Biochemist: The target is a bacterial HTH arsR-type domain-containing protein.

Its sequence is: MFVQRAMEHLYEDDALELAEIFHLLGDASRLRIVYACLAGPVSAGVLASGLGLSPSLVSHHLRLLKAARILASERRGRQIFYSALDDHIRDMLRDMVIHIKEDHGEDTV

The starting minibinder is: GKEEVFELFDKIYEIMEEAGDDDGAEDFTNDYSFFVQRVEEEFADLSEEEKIRKIIRHIYYMFFAWLERRRRRNQ

Co-folded model of the target and the binder:
């Protein structure tokens, strides 16, 4: 007995939205910013100093990433903290890091 | 002291929010945070009073720049 499986479809609007997310993540500085936010909320100041990026570049990337719904922000007093929008963003990026390390034969953390 | 800086920050932030400029309020907050960090790192030998004066001046500079951009949009 042979069962033919149906093809899975990604609707065009969803494909466009996902493509924009991946386009934004296709920048090494933006990836480093997003990854630094995965463990919990991080201020723009800590991102700039910790990653060695200029304040203006960090602010620009954070605005793009927030607009694309990759990061969320929360004001705490006189600072704004950024974090992954949800667990799906976090899990996807962590899985991709595991993926590239397994392909290179490296131990993953 | 620091209370004066916080009161000025909060007042200006509220003005930007009431104007509906959430992006401007976010920029103001991040620029404030970067400048405070810069003062602590680059001017560590200044008195607390002089550091506070630098921060207050910068807050006013950011606010007046924001007012000028807003005036141009409304023309």
């Amino acid at each position: 007995m042979f069962v033919q499986r149906a093809m899975e479809h990604l609707y065009e609007d969803d494909a466009l939205e996902l493509a924009e997310i991946f386009h934004l993540l296709g920048d090494a500085s933006r990836l480093r910013i997003v990854y630094a936010c995965l463990a919990g909320p991080v201020s723009a100041g800590v991102l700039a100093s910790g990653l060695g990026l200029s304040p203006s570049l960090v602010s620009h990337h954070l605005r793009l990433l927030k607009a694309a719904r990759i990061l969320a922000s929360e004001r705490r007093g006189r600072q704004i903290f950024y974090s992954a929008l949800d667990d799906h963003i976090r899990d996807m990026l962590r899985d991709m890091v595991i993926h590239i390390k397994e392909d290179h034969g490296e131990d993953t953390v | 002291g620091k209370e004066e800086v916080f009161e000025l920050f909060d007042k200006i932030y509220e003005i930007m929010e009431e104007a509906g400029d959430d992006d401007g309020a976010e920029d103001f907050t991040n620029d404030y945070s970067f400048f405070v960090q810069r003062v602590e790192e680059e001017f560590a030998d200044l008195s607390e009073e002089e550091k506070i004066r630098k921060i207050i001046r910068h807050i006013y500079y950011m606010f007046f720049a924001w007012l000028e951009r807003r005036r141009r949009r409304n023309q």

Structural biologist: All structures and effects here come from comparing computed models, not from measurements.

Biochemist: What do F9->L and S33->K do to the binder?

Structural biologist: The predicted effect is strongly negative, so the starting design remains our template. Its F9, in helix 1, rests against target R78, while S33, in helix 2, hydrogen-bonds to that arginine's backbone. The variant cannot be placed reliably on the target, and either change could be responsible.

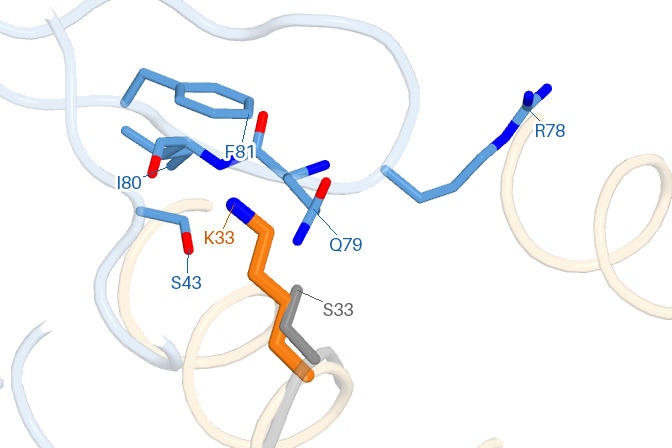
S33->K overlaid on the template's pose, with the old side chain gray, the new one orange, and target residues including S43, R78 and Q79 blue. Only one of the repeated predictions is pictured each time, with dashes for its possible hydrogen bonds; the discussion ignores those that don't recur across predictions.

Biochemist: What about F6->D with F63->L?

Structural biologist: That pair is predicted to be neutral and is not kept. In helix 1, aspartate preserves the contact F6 makes with target R78 and adds a salt bridge, without evident benefit. Binder position 63, in helix 3, has no stable target contact either way.

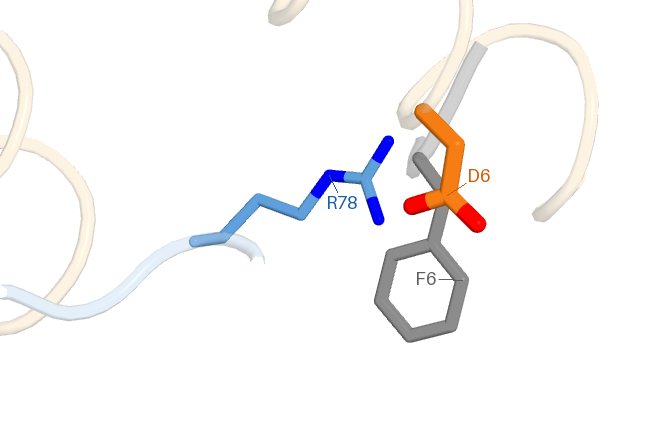
F6->D beside target R78.

Biochemist: And Q37->K with R38->E, in helix 2?

Structural biologist: Predicted affinity is about the same, so the template stands. Q37 grazes target G45 and S49, and lysine grazes only S49. Binder position 38 stays out of the interface. Binder N30 gains a contact with target I80, to little apparent effect.

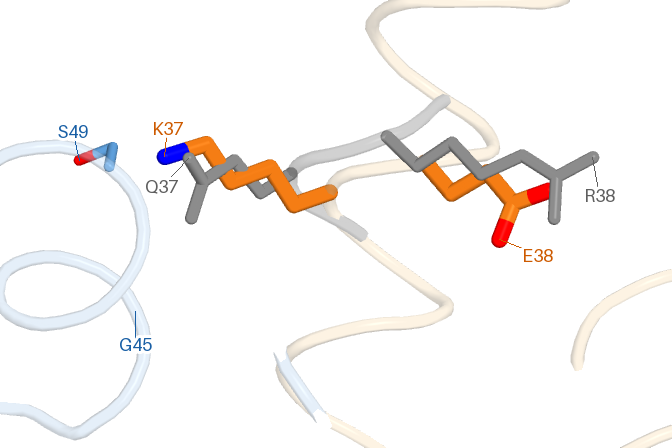
Q37->K and R38->E with target G45 and S49.

Biochemist: How do E26->F, T29->D and F34->I fare together?

Structural biologist: They are computed to be highly unfavorable. Along the template's helix 2, E26 pairs with target K66 and hydrogen-bonds to Y82, T29 lies against target R78, Q79 and I80, and F34 covers target A44, G45, A48 and P55. No dependable complex emerges, perhaps because charge pairing and nonpolar fit are disturbed at once.

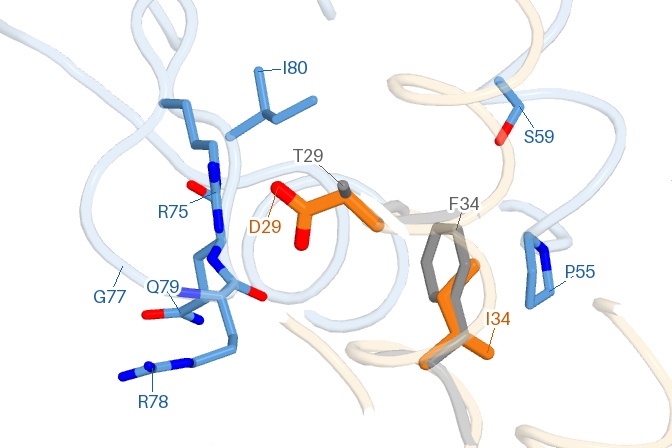
F34->I and T29->D overlaid on the template's pose, with target P55, R78, Q79 and I80.

Biochemist: What happens with D10->W and N30->V?

Structural biologist: Predicted affinity is much lower. D10 in helix 1 forms a salt bridge with target R78, and N30 in helix 2 hydrogen-bonds to target Y82. Tryptophan lacks the charge and valine the polar side chain, which may explain why the variant finds no convincing binding position.

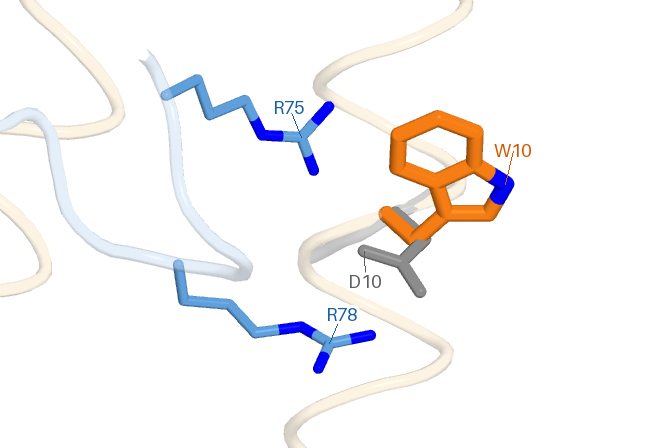
D10->W superimposed on the template's pose, near target R75 and R78.

Biochemist: What about G1->S, S33->E and Q37->M?

Structural biologist: The predicted effect is strongly positive, and this variant becomes the template. Where S33 bonds to the backbone of target R78, glutamate hydrogen-bonds to target S43 and Q79 and to the backbone of A44 and G45, while also nestling against G45 and Q79. Target A44 and G45 begin a helix, where exposed backbone NH groups generally suit a carboxylate.

Binder M37 settles against target G45, which glutamine only brushes, and position 1, at the binder's tip, makes no lasting contact before or after. The glutamate is the likeliest contributor, although no variant isolates it.

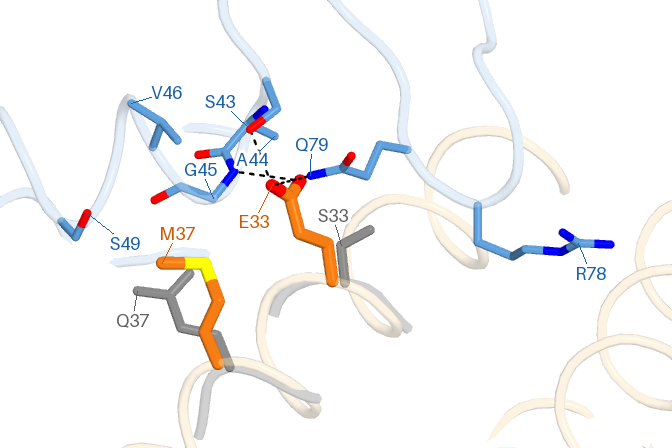
S33->E and Q37->M with target S43, A44, G45 and Q79.

Biochemist: On that template, what do F9->L, Y13->F and F34->M do?

Structural biologist: They are predicted to be very harmful, leaving the binder's placement uncertain. In helix 1, F9 and Y13 lean on target R78 and R75 respectively, while binder F34 covers target A44, G45 and P55. All the replacements are hydrophobic, so ring shape or the tyrosine hydroxyl may matter.

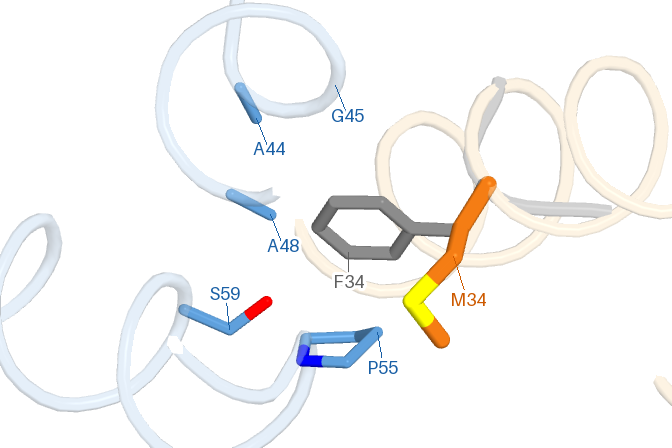
F34->M overlaid on the template's pose, with target A44, G45 and P55.

Biochemist: And F9->I, E33->D and F34->R?

Structural biologist: This variant is computed to be very unfavorable, with no trustworthy docking. Aspartate keeps the charge of E33 but may be too short for its hydrogen bonds around target G45. Arginine puts a charge where binder F34 meets a nonpolar patch, and isoleucine removes the ring lying against target R78.

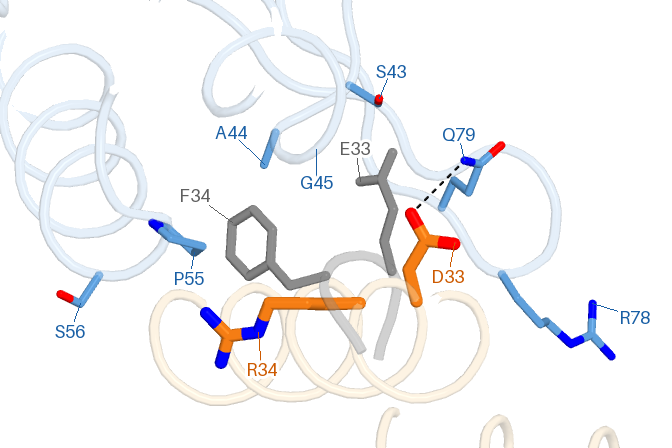
E33->D and F34->R with target S43, G45, P55 and Q79.

Biochemist: How does D10->F with N30->Y come out?

Structural biologist: Predicted affinity is far lower. In this template, D10 pairs with both target R75 and R78, and N30 touches target A44 while bonding to Y82. The new contacts cannot be read reliably, but phenylalanine cannot form salt bridges, and tyrosine may be too large for the asparagine's space.

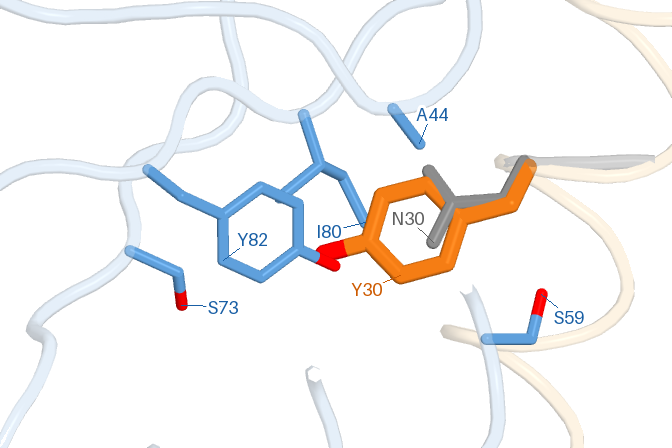
N30->Y laid onto the template's pose, among target A44, I80 and Y82.

Biochemist: What follows from F9->V, D10->S and E33->K?

Structural biologist: The combination is predicted to be severely deleterious, and no clear binding mode remains. It takes away the ring and the acid that meet target R78. Lysine also cannot accept the hydrogen bonds E33 receives from the target backbone. Both variants with K33 fare badly, though both also lose binder F9.

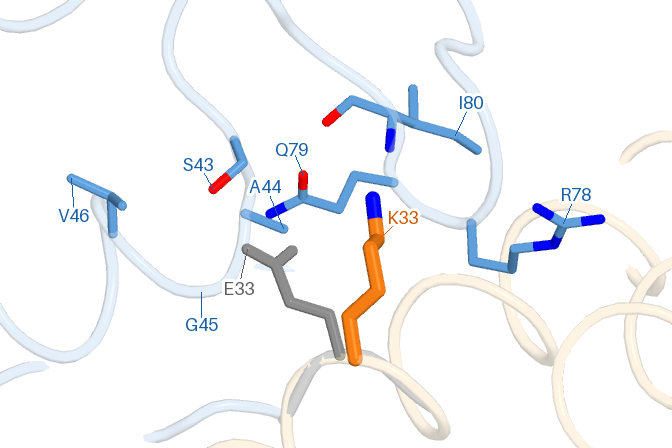
E33->K overlaid on the template's pose, with target S43, A44, G45 and Q79.

Biochemist: What about F9->W, E26->Q and T29->W?

Structural biologist: Their predicted effect is strongly negative. Glutamine gives up the charge that pairs E26 with target R63 and K66. The tryptophans add bulk where binder F9 meets target R78 and binder T29 meets target R78, Q79 and I80. Crowding is plausible, but the modelled complex is too uncertain to show it.

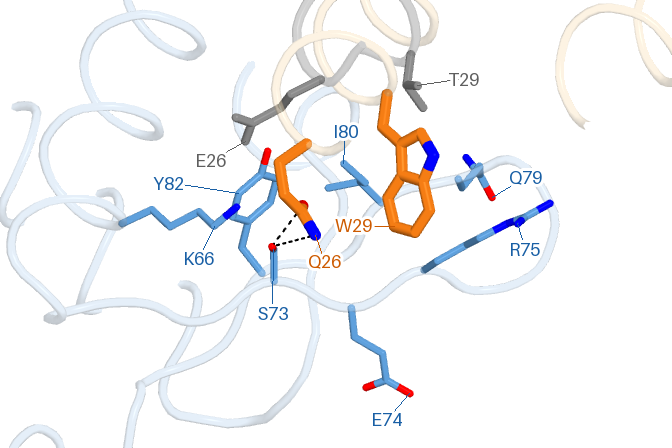
T29->W and E26->Q with target K66, Q79, I80 and Y82.

Biochemist: And N30->I with M37->T?

Structural biologist: These are predicted to be very harmful. Isoleucine touches target S59 instead of A44 and loses the asparagine's hydrogen bond to target Y82. Threonine, shorter than methionine, no longer reaches target G45. Either loss could contribute.

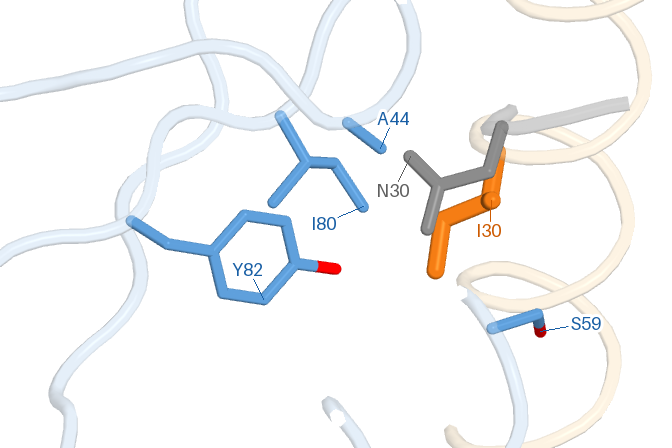
N30->I with target A44, S59, I80 and Y82.

Biochemist: What do D10->H and M37->H do?

Structural biologist: Predicted affinity is much lower, and the binder has no well-defined position. A mostly uncharged histidine is probably a poor substitute for D10 between target R75 and R78. At binder position 37, a rigid polar ring may fit against target G45 less well than flexible methionine.

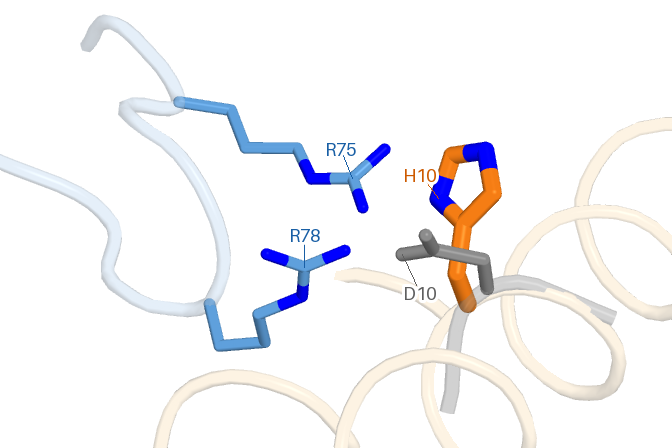
D10->H superimposed on the template's pose, beside target R75 and R78.

Biochemist: How do T29->A and R53->E fare?

Structural biologist: They are predicted to be beneficial, and both enter the template. Alanine keeps the threonine's contact with target I80 but drops those with R78 and Q79. Meanwhile, binder Y13 gains contact with target I80, and binder E26 gains a hydrogen bond to target S73 and packing against Y82. A smaller side chain may let helix 2 sit more snugly on the target strand. Binder position 53, in helix 3, has no persistent target contact in either form, but its charge reversal could still contribute.

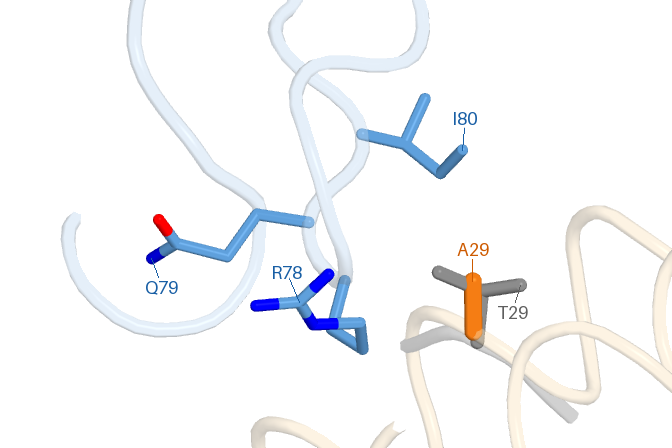
T29->A with target R78, Q79 and I80.

Biochemist: What about E26->I, D27->E and N30->Y?

Structural biologist: That set is computed to be highly unfavorable and yields no credible complex. Isoleucine cannot reproduce the polar bonds from E26 to target K66, S73 and Y82. Glutamate lengthens the helix 2 acid that pairs with target R63, and tyrosine may crowd the site N30 occupies among target A44, I80 and Y82.

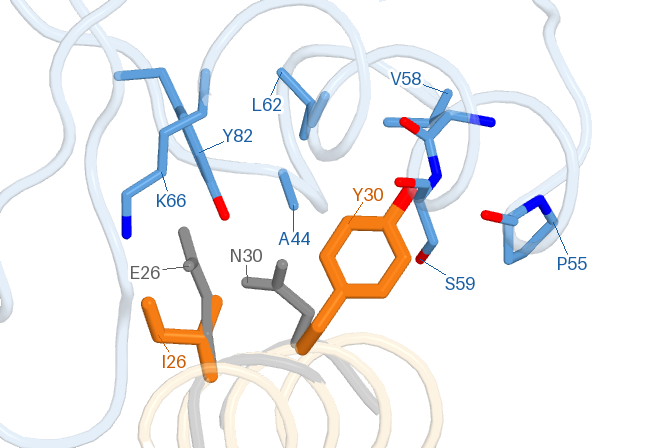
N30->Y and E26->I overlaid on the template's pose, with target A44, S59, K66 and Y82.

Biochemist: And D10->E with N30->L?

Structural biologist: The predicted effect is again strongly negative. Glutamate retains the salt bridge to target R75. Leucine lies against target S59, I80 and Y82 but loses the hydrogen bond to Y82. Binder F34 gains contact with target A48 and V58, yet binder Y13 leaves target I80, and hydrogen bonds from binder D23 and E26 to target R63 and S73, respectively, disappear. Since the salt bridge survives, losing the asparagine is the likelier cause.

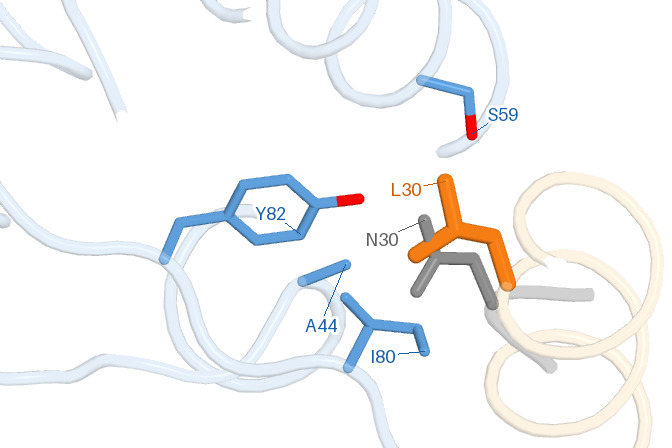
N30->L among target A44, S59, I80 and Y82.

Biochemist: What happens with F6->Y, E14->D and R57->D?

Structural biologist: They are predicted to be harmless but no help, so the template stays. Tyrosine rests on target R78 as F6 does. In helix 1, D14 just grazes target R75, where E14 has no regular contact, and position 57 in helix 3 remains uninvolved. The same contacts of binder Y13, D23 and E26 vanish as in the previous variant, suggesting that their loss alone does not explain that variant's drop.

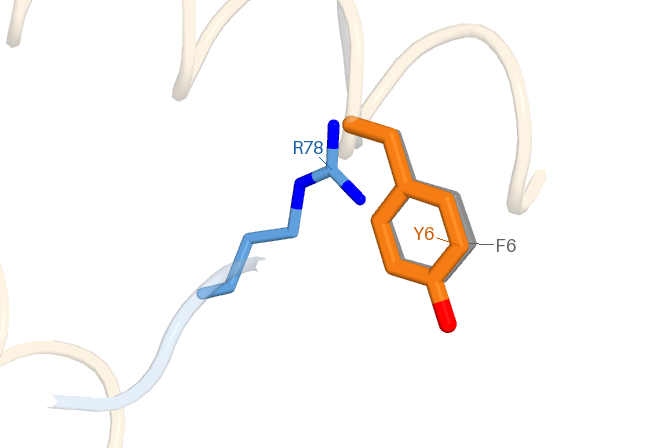
F6->Y beside target R78.

Biochemist: Which design is best overall?

Structural biologist: The one carrying G1->S, T29->A, S33->E, Q37->M and R53->E, with a confidently modelled interface and far higher predicted affinity than the start.

Its sequence is: SKEEVFELFDKIYEIMEEAGDDDGAEDFANDYEFFVMRVEEEFADLSEEEKIEKIIRHIYYMFFAWLERRRRRNQ

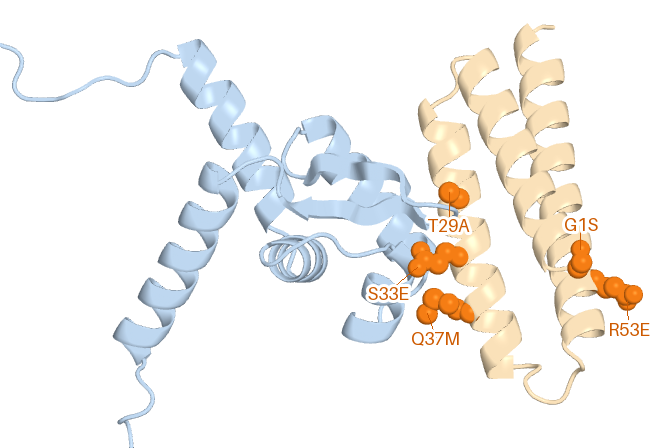
The whole final complex, with the target pale blue, the binder pale orange, and side chains that differ from the start as orange spheres.

Biochemist: What does this target want from a binder?

Structural biologist: The predictions favor a helix 2 with precisely placed polar groups: E33 at the start of the target's A44 helix, N30 bonding to target Y82, E26 meeting target K66 and Y82, and D23 and D27 facing target R63. Among these, they favor a small A29 against target I80, an aromatic F34 over target A44, G45 and P55, and a flexible M37 against target G45. Binder F9, Y13 and Y32 supply rings, and D10 an acid, for the target's R75 and R78. Binder position 6 tolerates aspartate or tyrosine.

The predictions disfavor variants with hydrophobic or aromatic residues at binder position 30, lysine or aspartate at 33, tryptophan or aspartate at 29, or threonine or histidine at 37. They also disfavor those that lose the acids at 10 and 26 or replace F9 or F34. Each of these warnings rests on combined changes, so it describes a pattern rather than the isolated cost of one residue.